The target is an MmcQ/YjbR family DNA-binding protein from Gammaproteobacteria.

Target sequence: MAKEPVPIKFPPDKQLAERFARVVQIAQRYPGVEESRSYGTPAIKVKRKLLARLRSEAEGGLAIVCDLMEREMLMQAAPETFYITDHYADWPMVLINLETVRWDAMPDILERAWRRVASPGLVKQYDTSATPDARPR

Starting minibinder sequence: MKKIYVRIDARLKPNASSSAILAVAHSRKQHPDEAEDEKTYGVLTKPFKSRADAERFIELFLRFFGPDFENIEIRIIER

The predicted pose of the binder on its target:
Amino acid sequence: MAKEPVPIKFPPDKQLAERFARVVQIAQRYPGVEESRSYGTPAIKVKRKLLARLRSEAEGGLAIVCDLMEREMLMQAAPETFYITDHYADWPMVLINLETVRWDAMPDILERAWRRVASPGLVKQYDTSATPDARPR
Amino acid sequence: MKKIYVRIDARLKPNASSSAILAVAHSRKQHPDEAEDEKTYGVLTKPFKSRADAERFIELFLRFFGPDFENIEIRIIER
């Protein structure tokens, strides 16, 4: 990333921005998560590593880290909601249509992605402190 | 070694999510002779390498789409 903030070259429209803000709100429950920018678009990172990026320059899908096997499974079940483009074919990421995704599924999707991006130490720290309702009050 | 498939048949609930409505529309295009109406969902997966992978698919399906469907029938097929 450049030393100066990258301006948002492709700002999302209001509906898309609201959906992305909702994604950010859910993701912030996990340690190390930060809202950021990637390639001139809104992004979410974990300790500077990309977790998700909003494709506001294109169709508005959320590109999110995803195991290639799980990506294939999701795309088989609901290809209109879970998809890829040629750019992502070799990357461990899936695109999510934020207009059609069932929102009560998003916490599980984000946790799975976070566990793949976060360092093993960060995951261990989280699992130790996140025994059911173990988080500080 | 046997190939492992998953077959899922289900019916959209009233007020199902857009994701599920689109998934049903897609399944109807793949299996036009099997679809009874616009609410009928059906998928036969490509083969899995293990039963564990098939069970993971089922878990993901139920987690992400289970609330949208009723009359869900799931079969693991080994041939």
């Amino acid at each position: 990333m450049a030393k100066e903030p990258v301006p948002i070259k492709f700002p999302p429209d209001k509906q898309l921005a609201e959906r992305f803000a909702r994604v950010v709100q859910i993701a912030q429950r996990y340690p190390g998560v930060e809202e950021s920018r990637s390639y001139g678009t809104p992004a979410i990172k974990v300790k500077r590593k990309l977790l998700a990026r909003l494709r506001s320059e294109a169709e508005g899908g959320l590109a999110i880290v995803c195991d290639l096997m799980e990506r294939e499974m999701l795309m088989q079940a609901a290809p209109e909601t879970f998809y890829i483009t040629d750019h992502y074919a070799d990357w461990p990421m899936v695109l999510i249509n934020l207009e059609t995704v069932r929102w009560d599924a998003m916490p599980d999707i984000l946790e799975r992605a976070w566990r793949r991006v976060a360092s093993p130490g960060l995951v261990k720290q989280y699992d130790t402190s996140a025994t059911p309702d173990a988080r500080p009050r | 070694m046997k190939k492992i498939y998953v077959r899922i048949d289900a019916r959209l609930k009233p007020n199902a999510s857009s994701s599920a409505i689109l998934a049903v529309a897609h399944s109807r295009k793949q299996h036009p002779d099997e679809a009874e109406d616009e609410k009928t969902y059906g998928v036969l997966t490509k083969p899995f390498k293990s039963r564990a992978d098939a069970e993971r698919f089922i878990e993901l399906f139920l987690r992400f789409f289970g609330p949208d469907f009723e009359n869900i029938e799931i079969r693991i097929i080994e041939r």

All structures and changes in binding described here are computed predictions, not laboratory measurements.

The first variant, F64K, is predicted to be harmful. F64, in the binder's second helix, rests against target residues L74, A105 and I109, and its backbone hydrogen-bonds to the target's R102. With lysine there, the binder cannot be placed reliably on the target, probably because a charged group is a poor substitute for an aromatic ring on this nonpolar patch. The starting design remains the parent sequence, which changes only when a variant improves on it.

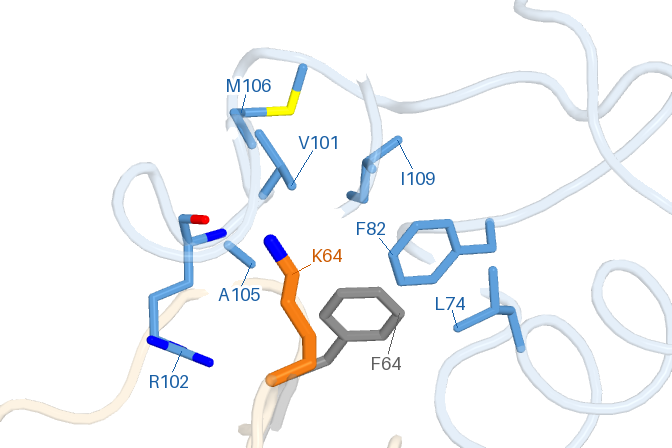
F64K is laid onto the parent pose near target L74, A105 and I109, with the old side chain gray, the new one orange and target residues blue. Only one of the repeated predictions is pictured each time, with dashes for its possible hydrogen bonds; the description keeps to bonds found in a majority of the models.

P67W comes out behind in the prediction. The proline, also in the second helix, lies against the target's R102, whereas the variant has no dependable binding pose. Tryptophan may be too bulky here, or the backbone may need the restraint of proline's ring.

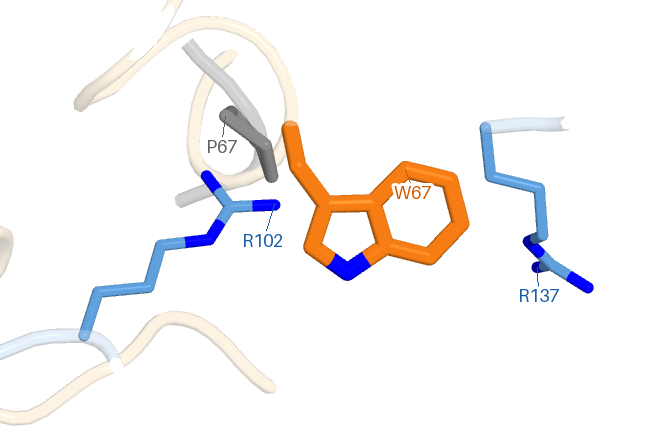
P67W is shown with target R102 and R137.

The replacement S18Q, in the binder's first helix, is predicted to be helpful. Serine and glutamine both touch the target's T100, and elsewhere binder F64 loses its contact with target A105, so the contacts offer no clear reason for the gain. S18Q becomes part of the parent sequence.

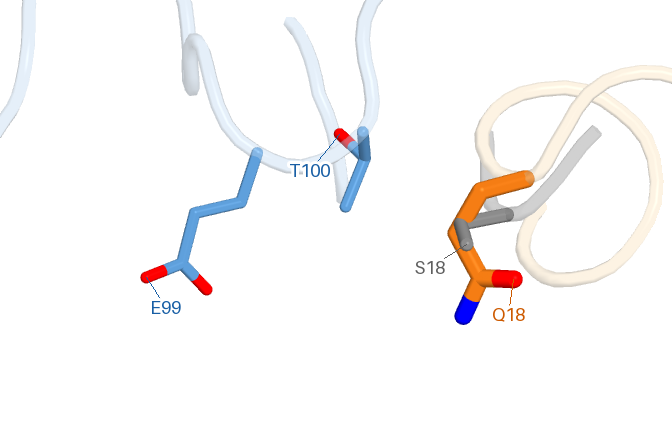
S18Q is shown beside target E99 and T100.

Made together, K46L and R63Y come out far behind in the prediction. In the parent sequence, the loop residue K46 forms a salt bridge with target E72 and contacts target Q76. R63, in the second helix, pairs with target D108, although it also lies near the target's positively charged R112. The variant's placement is uncertain. Removing two salt bridges is a plausible cause, but the cost cannot be divided between the replacements.

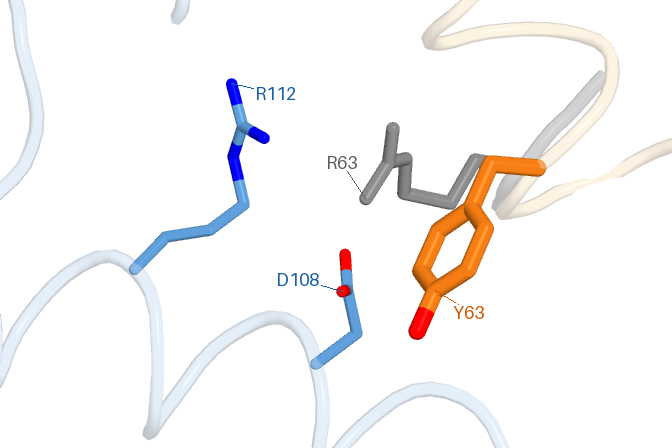
R63Y is overlaid on the parent pose next to target D108 and R112.

H26V is predicted to be harmful. The histidine, in the binder's first helix, leans on P79 in a target loop, and no trustworthy pose emerges with valine. The shorter side chain may fail to reach the loop, and its branching close to the backbone is generally unfavorable in a helix.

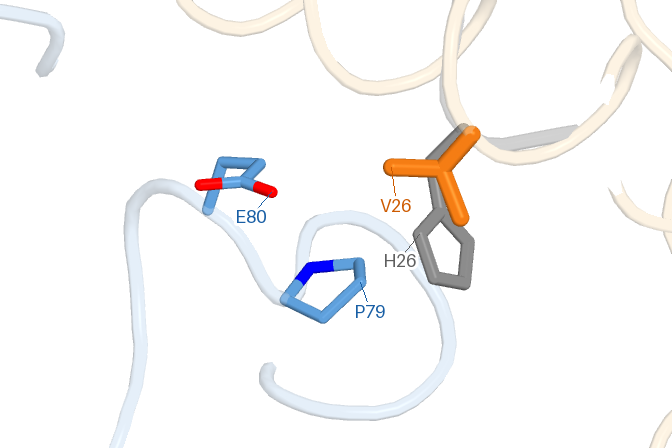
H26V appears with target P79 and E80.

With F64A, the binder falls behind in the prediction. The phenylalanine in the current parent sequence touches target L74, D108 and I109, while the alanine variant has no well-defined position on the target. A methyl group can cover little of the surface that a ring does. Since lysine and alanine both do worse, the position seems to call for a large nonpolar side chain.

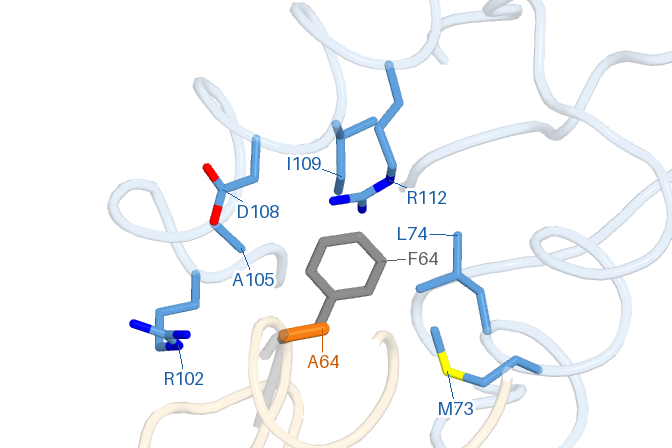
F64A is shown among target M73, L74, D108 and I109.

The variant combining L60E and F65W is predicted to be very harmful. Both positions belong to the second helix, where L60 meets target E70 and M73, and F65 meets target A77, A78 and F82. The new contacts cannot be modelled reliably. Glutamate could be repelled by the target's E70, and tryptophan could crowd the space that phenylalanine occupies. Either or both might account for the loss.

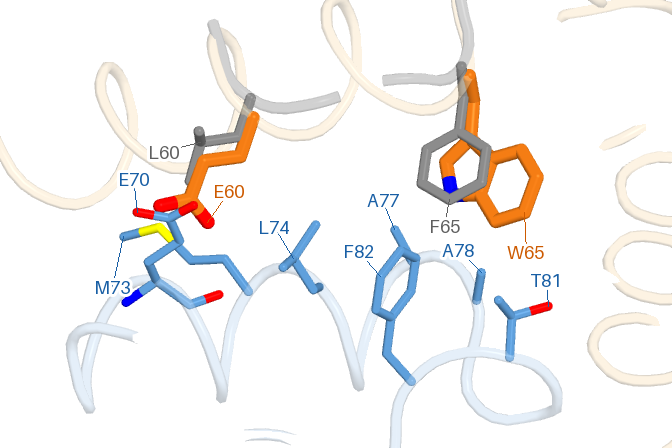
F65W and L60E are laid onto the parent pose with target E70, M73, A77, A78 and F82.

S19Q comes out far ahead in the prediction. Serine at this first-helix position touches and hydrogen-bonds to target T81, while its backbone bonds to the backbone of target T100. Glutamine gives up the hydrogen bond to T81 but still touches that residue and keeps the backbone pairing. It also extends to target F82, V101 and R102, forming a hydrogen bond with the R102 backbone. The likely advantage is a side chain long enough to lie along these loops, with an amide at its tip to satisfy a backbone polar group.

The rest of the interface adjusts too. Binder H26 gains a hydrogen bond to target E80, binder F61 and F65 pick up target A77 and L74 respectively, and binder R56 is no longer close to the like-charged target R116. S19Q joins S18Q in the parent sequence.

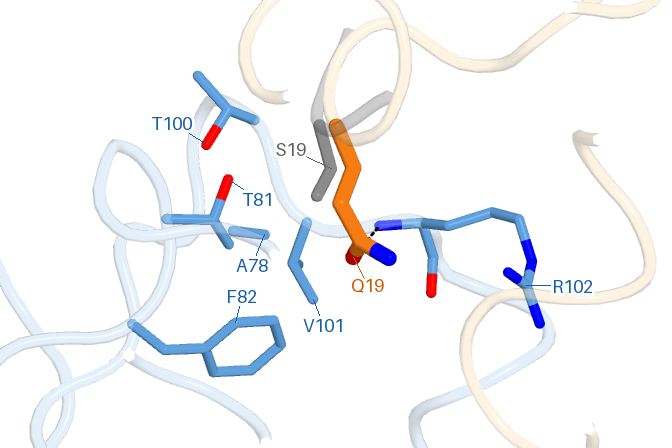
S19Q is shown with target T81, F82, T100, V101 and R102.

Pairing Q19R with F64L is predicted to be strongly harmful. The binder loses both the amide that bonds to the target's R102 backbone and the ring that now lies against target M73, L74, D108 and I109, and its pose becomes uncertain. Arginine would bring a positive charge close to target R102, and leucine would fill less space than phenylalanine. This variant cannot show which matters more.

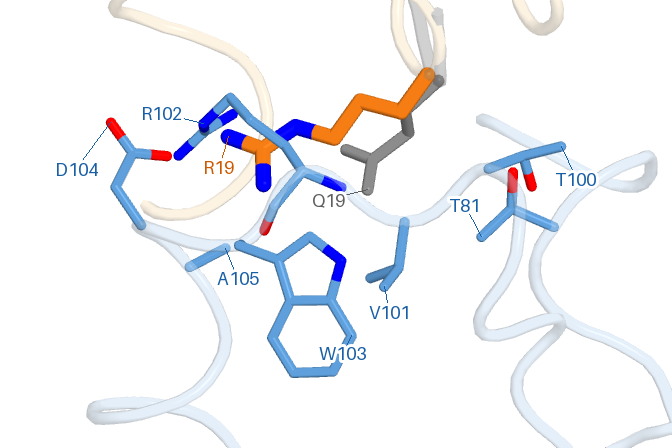
Q19R is superimposed on the parent pose near target T81, T100, V101 and R102.

R63K with P67E leaves the binder far behind in the prediction. Before the change, binder R63 makes its salt bridge with target D108 and binder P67 sits against target R102. Afterward there is no reliable arrangement to inspect. On charge alone the pair looks reasonable, since lysine stays positive and glutamate might attract R102. The result suggests that reach or shape also matters at one or both sites.

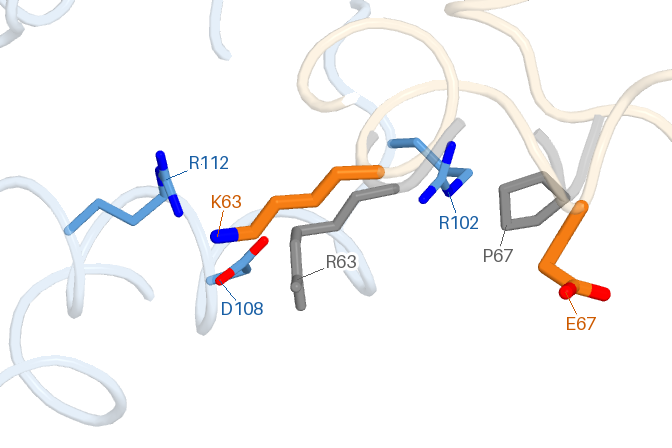
R63K and P67E are placed on the parent pose beside target R102, D108 and R112.

Q19H is predicted to be very harmful. The binder's glutamine contacts target T81, F82, V101 and R102, but histidine yields no convincing pose. Although histidine can form hydrogen bonds, its rigid ring probably cannot present a polar atom where the flexible glutamine does.

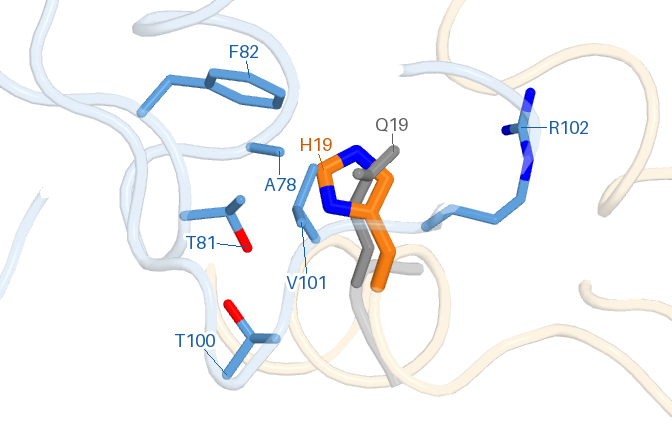
Q19H is laid onto the parent pose among target T81, F82, V101 and R102.

Q19V comes out far behind in the prediction. How this variant would sit on the target is unclear, but valine is short and has no polar side-chain group. It would be expected to lose both glutamine's reach and its hydrogen bond to the target's R102 backbone.

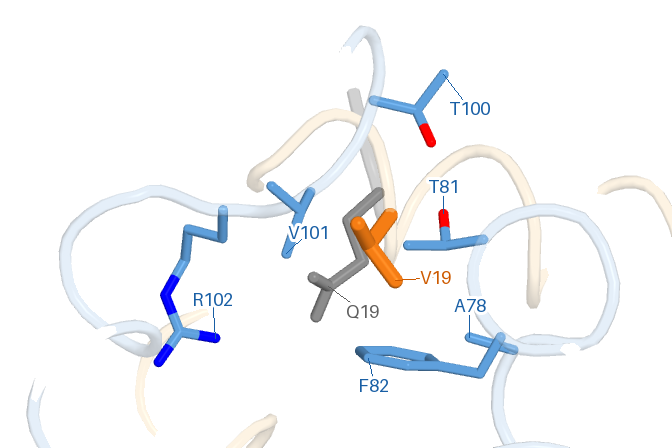
Q19V is overlaid on the parent pose with target T81, F82, T100 and R102.

The replacements R56E and F65I, both in the second helix, are together predicted to be very helpful. Binder position 56 touches target M69 before and after. Reversing its charge removes a possible repulsion from target R112, though it introduces another with target D67. At binder position 65, phenylalanine contacts target M73, L74, A77, A78 and F82, of which the smaller isoleucine keeps only M73 and A77.

Elsewhere, binder F48 gains contact with target M69 and binder F57 with target M69 and Q76, while binder F64 parts from target L74. One reading is that the binder settles more comfortably along the target helix bearing M69 and M73. Neither replacement can be credited alone, and both pass into the parent sequence.

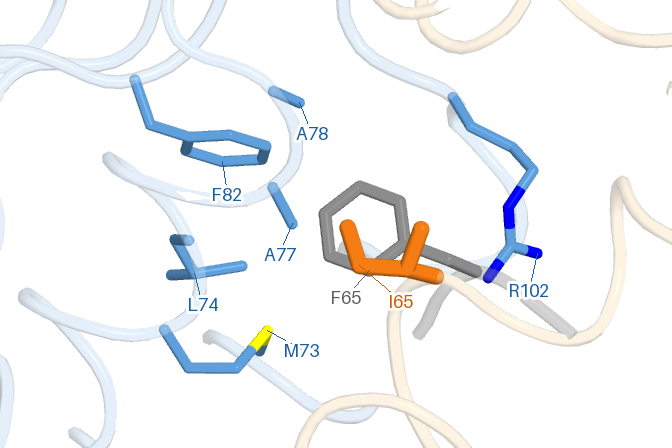
F65I is shown against target M73, L74, A77, A78 and F82.

A variant carrying L60G and F61R falls far behind in the prediction. These neighbors in the second helix cover a largely nonpolar surface, with L60 on target M69, E70 and M73, and F61 on target M73 and A77. No dependable pose is obtained without them. Glycine removes a side chain and tends to loosen a helix, while arginine would bring charge into the nonpolar contact, so both could contribute.

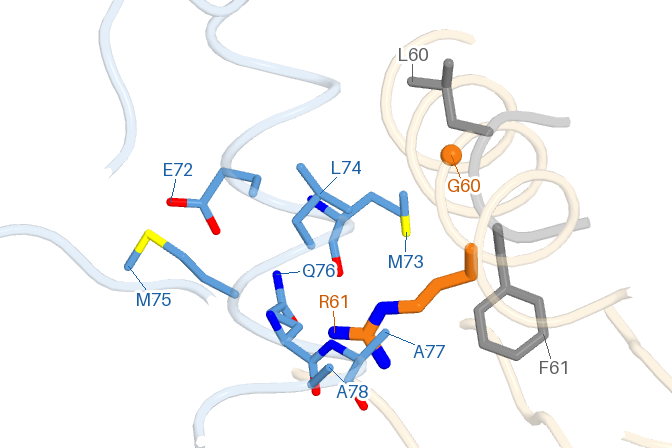
L60G and F61R are superimposed on the parent pose near target M73, Q76 and A77.

For Q19L, the predicted effect is strongly harmful. Leucine keeps the backbone pairing with target T100, still touches target T81 and F82, and adds target A78. However, it loses the contacts with target V101 and R102, including the hydrogen bond, and binder F57 no longer reaches target M69. Because leucine is close to glutamine in size, the comparison suggests that filling the space is not enough and that the amide itself matters.

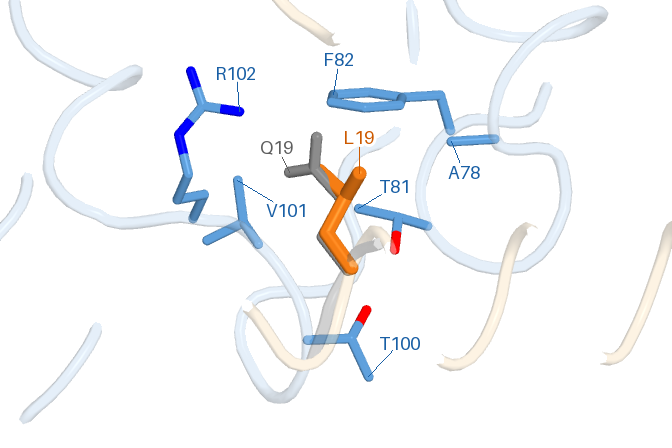
Q19L appears with target A78, T81, F82, V101 and R102.

L22V together with F57L comes out far behind in the prediction. L22, in the binder's first helix, lies against target E80 and T100, and F57, in the second, spans target M69, M73 and Q76. Both replacements shrink a nonpolar side chain, which may loosen the fit, but the variant's pose is too uncertain to locate the damage.

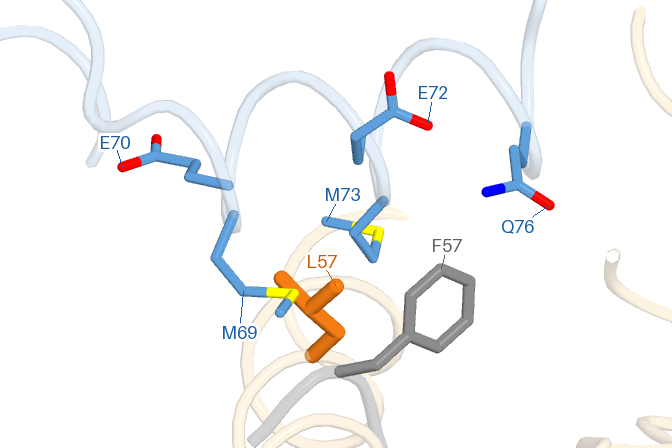
F57L is laid onto the parent pose beside target M69, M73 and Q76.

The combination of V43E and I65F is predicted to be very harmful. Position 43, in the binder's second strand, only grazes target Q76 as either valine or glutamate. The restored F65 regains target L74 and A78, and binder F64 also returns to L74. Meanwhile, binder Y41 loses its hydrogen bond to the target's A77 backbone, and binder F57 loses target Q76. The larger ring may make its own contacts at the expense of others, although a cost from placing glutamate in the strand cannot be excluded. The parent sequence is kept.

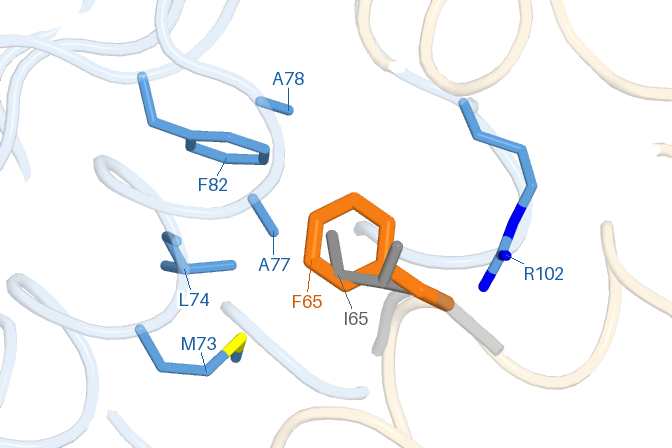
I65F is shown with target M73, L74, A77 and A78.

The best design of the series carries S18Q, S19Q, R56E and F65I. It comes out far ahead of the starting design in the prediction, and its interface is modelled with confidence.

Final sequence: MKKIYVRIDARLKPNASQQAILAVAHSRKQHPDEAEDEKTYGVLTKPFKSRADAEEFIELFLRFIGPDFENIEIRIIER

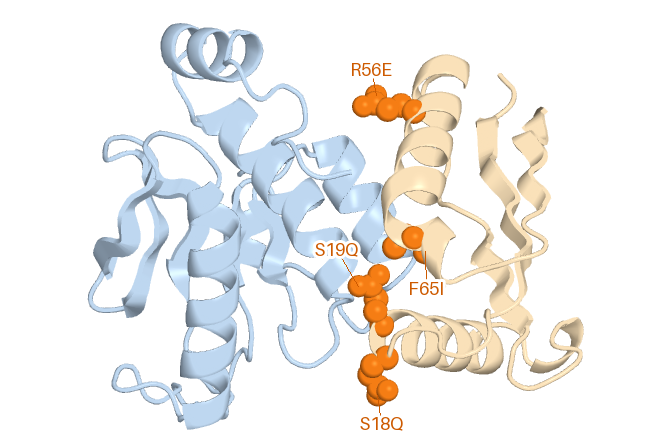
The whole final complex is shown with the target pale blue, the binder pale orange and the side chains that differ from the start as orange spheres.

The predictions favor a binder that engages the target's loops with its first helix and the target's helices with its second. On the loop side, the clearest preference is for glutamine at binder position 19, where it can hydrogen-bond to the backbone of target R102. Serine, histidine, valine and leucine all do much worse. Glutamine is also preferred to serine at binder position 18, and histidine to valine at 26, beside target P79 and E80.

On the helical side, the predictions favor a nonpolar face made of binder F57, L60, F61, F64 and I65, covering target M69, M73, A77 and I109. Single replacements support a large nonpolar side chain at binder position 64, and proline over tryptophan at 67. The evidence for the rest of this face, for L22, and for E56 alongside I65 comes from paired replacements and is less specific. The best design also keeps binder K46 against target Q76, with salt bridges from binder R63 to target D108 and from binder D68 to target R102. The changes to avoid, as far as these predictions go, are losing the amide at position 19, shrinking the side chains at 57, 60, 61 or 64 or giving them a charge, and putting a bulky aromatic ring at 67 or, less certainly, at 65.